Designing a nanobody against an archaeal PUA domain-containing protein

The target is a PUA domain-containing protein from Archaea: MSNSPDHLRKIRSIADYQLRRGAGEALFPKGVTVDLSPTTKRIRFISLNGELLATLKPTNSLFALTLAGASRLLKEFKPVTLRVIINKDVEEVIRHGNNVFSKHVISADNEIRPLDEVLVVNSGDTLLAVGRAILTGEEMLAFKRGIAVKIRRGVDGGNHE

The starting nanobody, numbered sequentially along its chain, is: QVQLQESGGGLVQPGGSLRLSCAASGFTISDAWLRWYRQAPGEEREFVAFILNSDGSTNYADSVKGRFTISRDNGKNTLYLQMNSLKPEDTAVYFCVATLDVDSESWGQGTQVTVSS

The predicted pose of the binder on its target:
């Protein structure tokens, strides 16, 4: 059921494992609603007060975060945890959902691994976007080319398709 | 292409009732997390109600609990909001919202509900 203590414990455990210790409680407080696929019975949508925080992807059993979910992690964890900090020259295009290239990363959480959900921020620790790491935190700083983060959603990025 | 079209809004006296409909096209509503939001002039959008895929259970904002009922008809691919005992503070544009995935959220154009007193 949507508010089962077992579901809350499970999603928090997945988040802690996927992201960082403490992420589960930060991302999923008491009162979240867990919705399942009616066909597979797998966890799909997690929301709080009508706002979607994350989805659990059926293909890899990892969370993908909304900007709302990312914002909760931003408030809980101090810089540089989970962050990819970008050059101000690209801030506007990142806000609109363009991918982050390695050359524009000025700092990053060294514990980031590929496929991690990351908080893309400016130097003032303002959330610009949420996305998925392609490189480790160390590789983002070391490489001069290529995509570091595939952006899922920028804070100003409606549909620019 | 995903589309949501609300209807059923209008002008009603306090204590009256309205039934909102949200016709969906381009997707099957049983695959989406469905909800209603509303926005009064000068205010932020406010959650009203949602209905779950898994078992059809419902959740309501405290301000409407006991007065509003969310439901769906999968055969008609339509979401509903039955609004009873309407109050002036229920005056708002009501939006149907569907989420298919983390980055796939659709909003309808909205339908105006005005409770005059």

All structures and outcomes here come from computed predictions of the interface, with nothing measured at the bench.

Q: The binder's Asp31, in CDR1, only grazes target Phe45. What does changing Asp31 to Leu do?

A: The mutant ranks about level with the starting design, which remains the parent sequence. Leucine also just brushes target Phe45, so it probably sits too far out for its hydrophobic side chain to help.

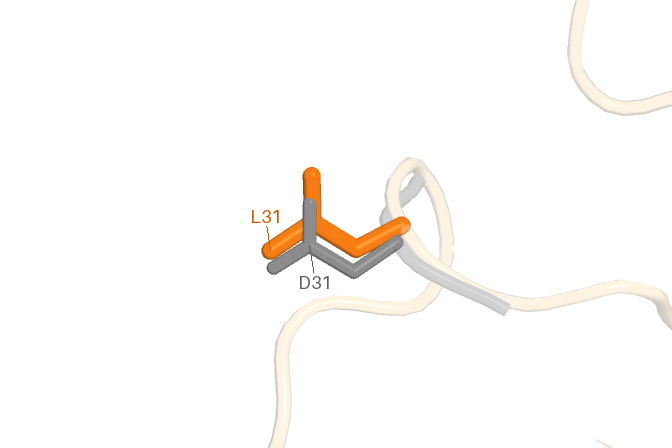
Asp31 to Leu, with the old side chain gray and the new one orange; target residues, blue in these close-ups, are too distant to be drawn here. Dashes in these pictures mark polar contacts in a single prediction; the text follows the consensus of the predictions, so the two can differ.

Q: In CDR2, Phe50 rests against target Thr33 and Gly50, while Asn53 touches target Pro38 and hydrogen-bonds to target Asp35 through both backbone and side chain. What happens with Phe50 to Ser and Asn53 to Asp?

A: This mutant ranks far lower and cannot be placed reliably on the target. Losing the aromatic ring could remove useful packing, and a new negative charge could repel target Asp35, but the pair does not separate these effects.

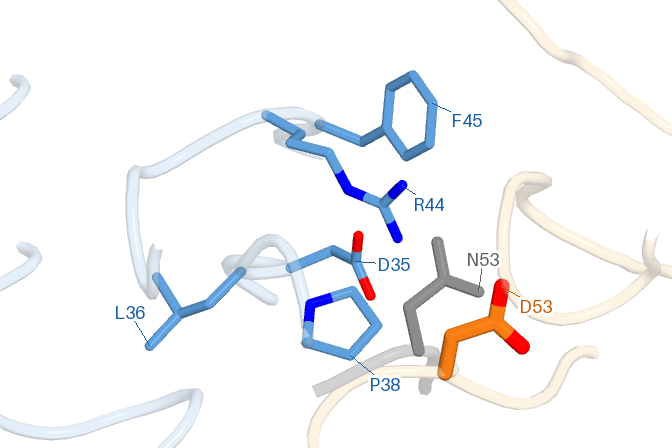
Asn53 to Asp, beside target Asp35, Pro38 and Arg44.

Q: Alongside Phe50, the binder's Leu52 lies against target Ser2, Thr33 and Asp35. How do Phe50 to Trp and Leu52 to Ile fare together?

A: The pair is predicted to bind far more weakly, and no dependable binding arrangement emerges. Both substitutions stay hydrophobic, which suggests that size and shape matter on this stretch of target strand.

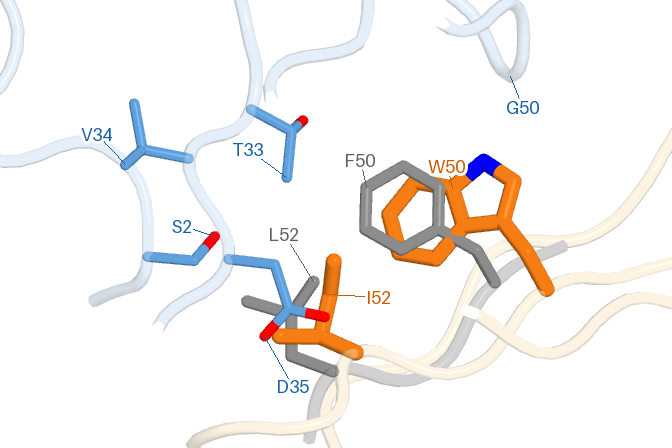
Phe50 to Trp and Leu52 to Ile, with target Thr33, Asp35 and Gly50.

Q: The binder's Asn53 and Ser54 both hydrogen-bond to target Asp35, and Ser54 also touches target Leu36. What about Asn53 to Arg with Ser54 to Gly?

A: The mutant ranks higher and becomes the parent sequence. Both positions keep their backbone hydrogen bonds to target Asp35 and give up their side-chain ones. Arg53 lies against target Phe45 and Arg44, despite sharing the latter's positive charge. In CDR3, Asp101 gains a salt bridge with target Arg44 but loses its hydrogen bond to target Thr55, and Leu100 loses its backbone bond to target Arg44. The new packing and salt bridge may outweigh the losses, though neither substitution can take sole credit.

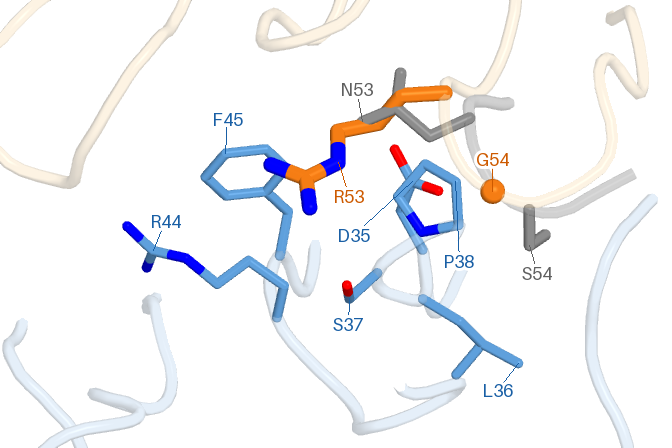
Asn53 to Arg and Ser54 to Gly, with target Asp35, Leu36, Arg44 and Phe45.

Q: Trp33, in CDR1, covers target Phe45, Ser47, Gly50, Glu51 and Leu52, while the binder's Gly54 backbone bonds to target Asp35. What follows from Trp33 to Ser and Gly54 to Val?

A: A much weaker binder is expected, and the modelled complex becomes uncertain. Serine is probably too small to cover the patch under the tryptophan, and branched valine may strain the CDR2 backbone. Either could account for the drop.

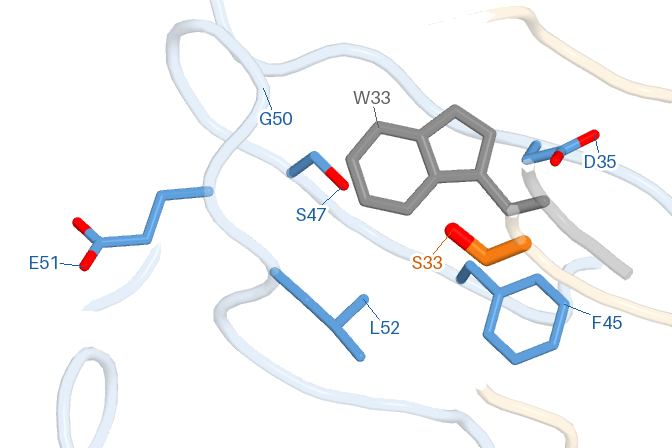
Trp33 to Ser, facing target Phe45, Ser47, Gly50 and Leu52.

Q: The binder's Leu52 now contacts target Thr33 and Asp35, close to Gly54's backbone bond. How does Leu52 to Trp work out alongside Gly54 to Ser?

A: It underperforms by a wide margin in silico, with no trustworthy placement on the target. Serine at position 54 is accommodated in the starting design, so the bulky tryptophan is the likelier cause.

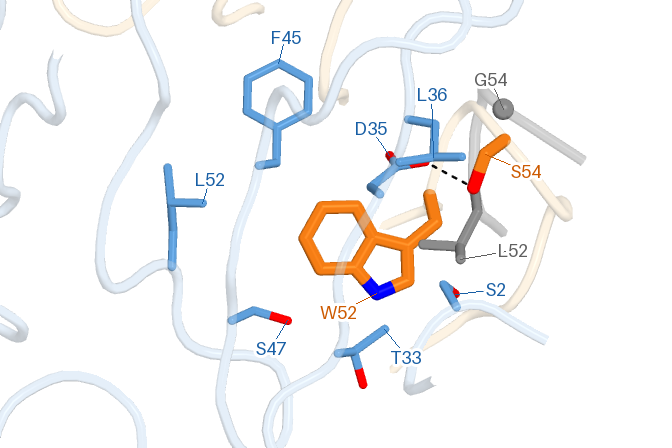
Leu52 to Trp and Gly54 to Ser, near target Thr33, Asp35 and Leu36.

Q: The binder's Trp33 sits on the patch around target Phe45, whereas Asn59 in CDR2 has no consistent partner. What is the effect of Trp33 to Tyr with Asn59 to Glu?

A: The mutant ranks far below the parent sequence, and its position on the target is unresolved. Tyrosine's hydroxyl might be awkward to bury, or the added negative charge might be unfavorable. This result cannot tell the two apart.

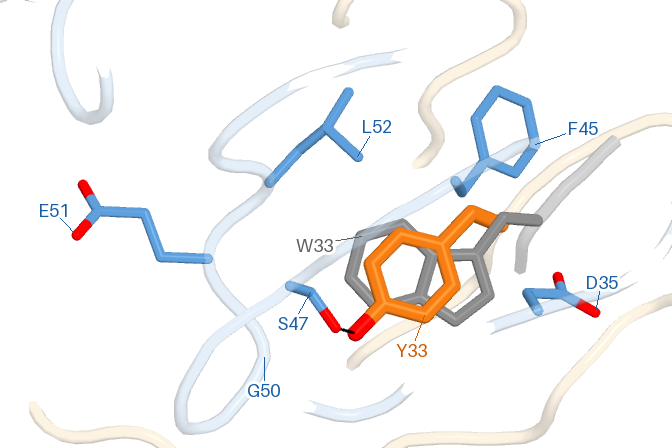
Trp33 to Tyr, with target Phe45, Ser47, Glu51 and Leu52.

Q: Thr99, in CDR3, makes only glancing contact with target Phe45 and Leu52. What comes of Thr99 to Ser?

A: This mutant is predicted to bind more tightly, and Ser99 is carried forward. Its own contacts stay marginal, but the binder's Arg53 now touches target Pro38, and Asp101 regains its hydrogen bond to target Thr55. Removing a methyl group may let the loops settle more comfortably.

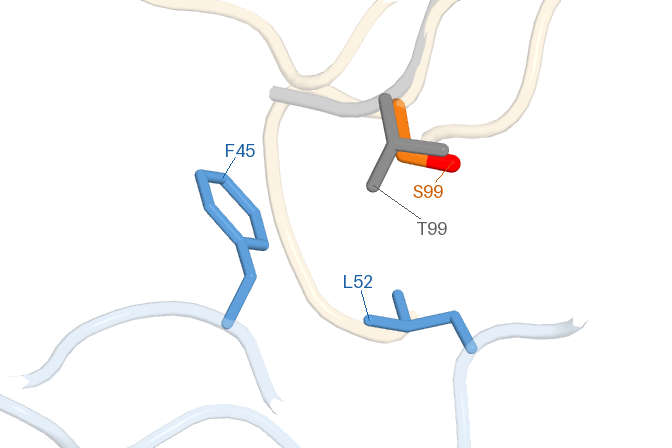
Thr99 to Ser, near target Phe45 and Leu52.

Q: The binder's Gly54 backbone now bonds to target Asp35 and to the backbone of target Leu36, while Leu100 in CDR3 skims target Arg44 and Phe45. How do Gly54 to Pro and Leu100 to Trp compare?

A: Predicted binding is far weaker, and no reliable complex is found. Proline lacks a backbone NH and restricts the chain's geometry, so it plausibly disrupts the pairing with the target strand. The larger side chain at position 100 may contribute too.

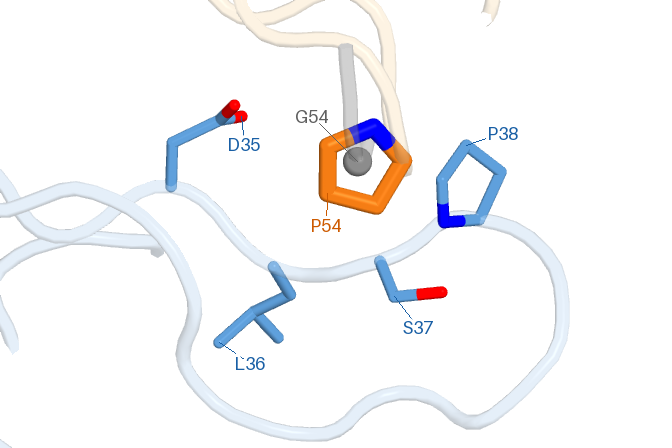
Gly54 to Pro, beside target Asp35, Leu36, Ser37 and Pro38.

Q: The binder's Arg53 leans on target Asp35, Pro38 and Phe45, and Asp103 in CDR3 lies against target Arg152. What happens with Arg53 to Gly and Asp103 to Leu?

A: The combination ranks much lower. Gly53 keeps only the backbone bond to target Asp35, while Leu103 touches target Arg152 and Glu161. The binder's Ser30 and Asp31 gain backbone bonds to target Arg44, and Val102 reaches target Ala54, but Asp101 loses both its salt bridge to target Arg44 and its bond to target Thr55. Those losses, together with the missing arginine packing, probably outweigh the gains.

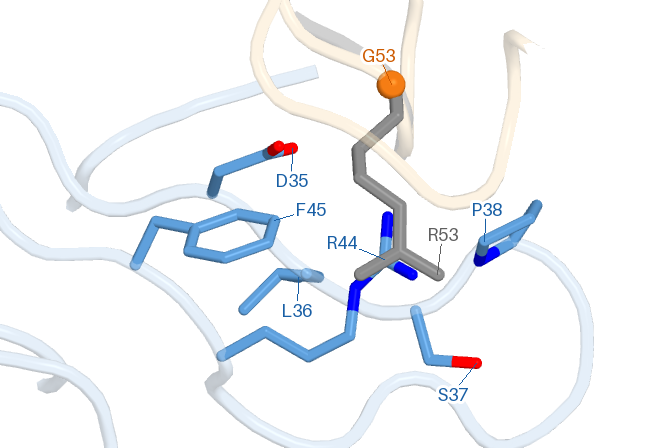
Arg53 to Gly, with target Asp35, Pro38, Arg44 and Phe45.

Q: Glu105, in CDR3, makes no lasting contact with the target. What does Glu105 to Leu do?

A: The result is expected to be a far weaker binder. Leucine only brushes target Arg153, and the direct contacts do not explain so large a change. Glutamate may supply longer-range attraction to this arginine-bearing part of the target, or support the shape of CDR3.

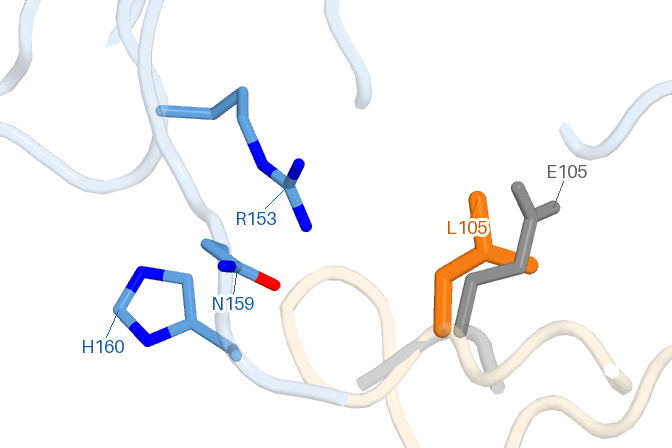
Glu105 to Leu, near target Arg153, Asn159 and His160.

Q: The binder's Phe50 rests on target Thr33. How does Phe50 to Ser fare on its own?

A: It ranks far lower, again without a well-defined complex. This time the substitution is isolated, so losing the phenylalanine is enough. Its ring probably provides packing against the target strand that a small polar side chain cannot.

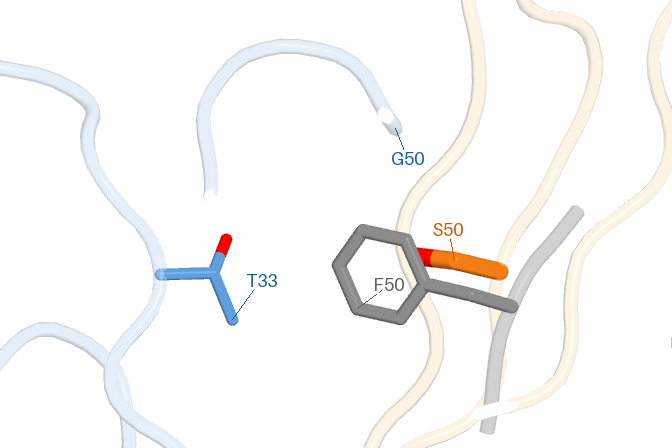
Phe50 to Ser, with target Thr33 and Gly50.

Q: The binder's Asn59 now lightly touches target Met1. What about Asn59 to Ser?

A: The mutant underperforms the parent sequence in silico. Serine has no persistent target contact, but losing such a faint touch is a thin explanation. Asparagine may instead help organize CDR2.

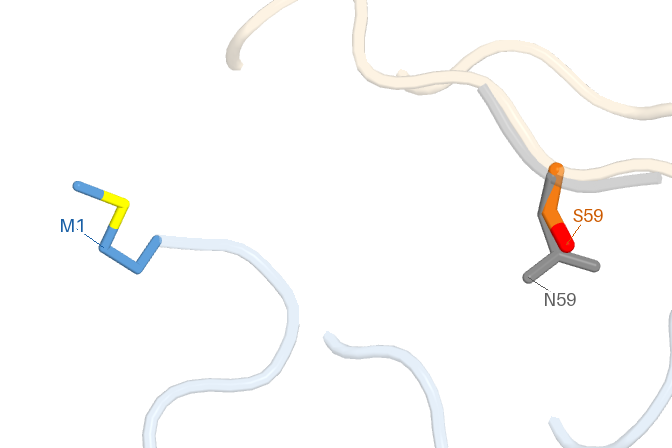
Asn59 to Ser, near target Met1.

Q: The binder's Leu52 sits against target Thr33 and Asp35. What is the effect of Leu52 to Phe alone?

A: Binding is predicted to be much weaker, and the nanobody has no clear placement. Together with the mutants containing isoleucine and tryptophan here, this suggests a space that suits leucine's particular shape.

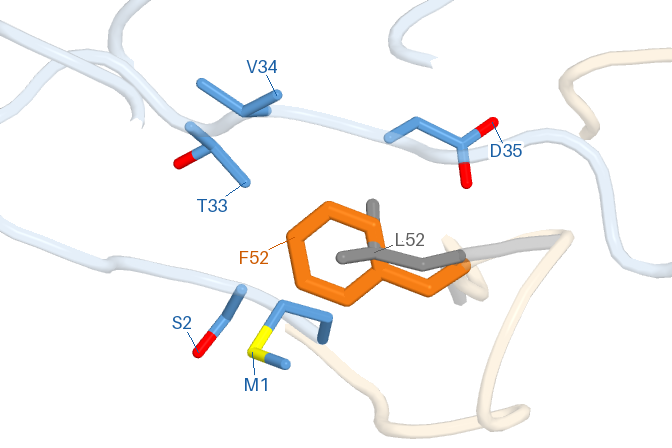
Leu52 to Phe, beside target Ser2, Thr33, Val34 and Asp35.

Q: In CDR1, Thr28 has no regular target contact, while Trp33 spans target Phe45, Ser47, Gly50, Glu51 and Leu52. What follows from Thr28 to Ala with Trp33 to Phe?

A: The pair outperforms the parent sequence in silico, and both substitutions are kept. Phe33 covers the same patch except for target Glu51. Elsewhere, the binder's Val102 picks up target Ala54, and Arg53 is no longer close to the like charge of target Arg44. A compact, nonpolar ring may fit better here, although a contribution from Ala28 cannot be excluded.

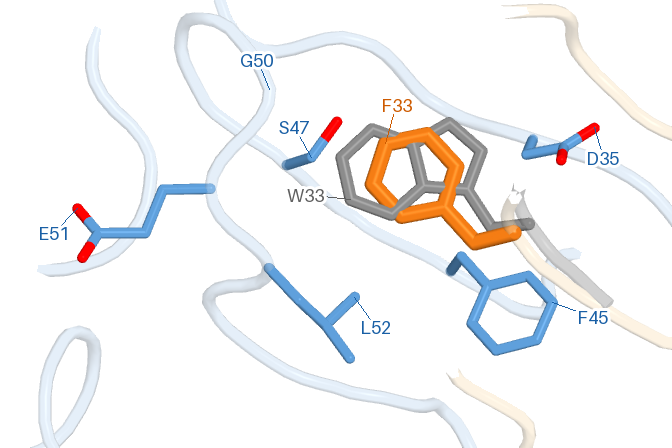
Trp33 to Phe, facing target Phe45, Ser47, Gly50, Glu51 and Leu52.

Q: The binder's Gly54 makes backbone bonds to target Asp35 and Leu36, and its neighbor Asp55 grazes target Met1. How do Gly54 to Ser and Asp55 to His fare?

A: This mutant ranks lower. Ser54 adds a side-chain hydrogen bond to target Asp35 and touches target Leu36, but the backbone-to-backbone bond with that leucine is gone. His55 finds no stable partner. Backbone pairing may be worth more than the extra side-chain bond, though the histidine could also be responsible.

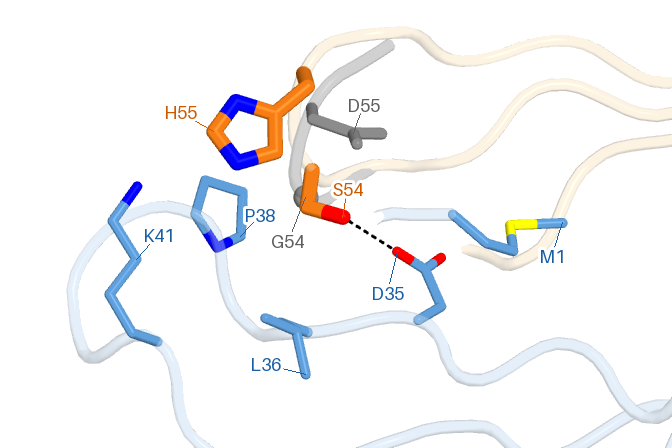
Gly54 to Ser and Asp55 to His, with target Met1, Asp35, Leu36 and Lys41.

Q: In the current parent sequence, Leu100 hydrogen-bonds through its backbone to target Arg44. What does Leu100 to Asn do?

A: A far weaker binder is expected. The backbone bond survives, while the binder's Arg53 is again close to target Arg44. That repulsion may contribute, but earlier parent sequences tolerate it, so the contacts leave the drop largely unexplained. Leucine's hydrophobic side chain may help hold CDR3 in shape.

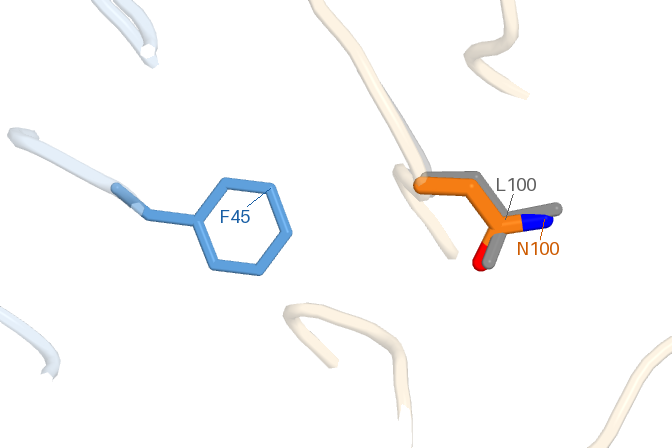
Leu100 to Asn, near target Phe45.

The best design overall carries Thr28 to Ala, Trp33 to Phe, Asn53 to Arg, Ser54 to Gly and Thr99 to Ser. It ranks far higher than the starting nanobody, and its interface is predicted with confidence.

Its sequence is: QVQLQESGGGLVQPGGSLRLSCAASGFAISDAFLRWYRQAPGEEREFVAFILRGDGSTNYADSVKGRFTISRDNGKNTLYLQMNSLKPEDTAVYFCVASLDVDSESWGQGTQVTVSS

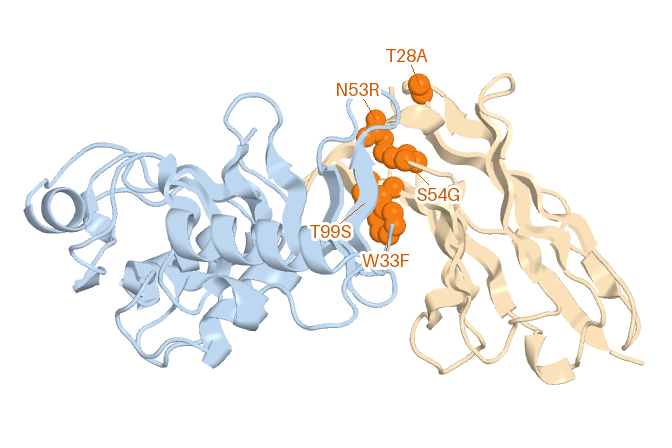
The whole final complex, with the target pale blue, the binder pale orange and the side chains that differ from the start as orange spheres.

For this target, the predictions favor closely fitted hydrophobic side chains and backbone pairing. On the binder, that means Phe33 over target Phe45 and Leu52, with the binder's Phe50 and Leu52 against target Thr33. Arg53 and Gly54 are favored as a pair: both bond through their backbones to target Asp35, the long arginine reaches target Pro38 and Phe45, and the glycine pairs with the backbone of target Leu36. The binder's Arg35, Tyr37 and Phe47, none of them varied, meet the target loop at Gly50.

In CDR3, the predictions prefer a small serine at position 99 and leucine at 100. Acidic Asp101 forms salt bridges with target Arg44 and Lys57 and bonds to target Thr55, while hydrophobic Val102 nestles among target Ala54, Thr55, Ala64, Leu65, Thr66 and Arg152. The case for these two rests on modelled contacts, since neither is substituted.

The clearest binder substitutions to avoid are serine at 50, phenylalanine at 52, asparagine at 100, leucine at 105 and, less severely, serine at 59. Serine or tyrosine at 33, glycine at 53, and valine or proline at 54 are also suspect, though seen only in pairs. Residues with little direct contact deserve care too, since the predictions favor keeping both polar Asn59 and acidic Glu105 on the binder.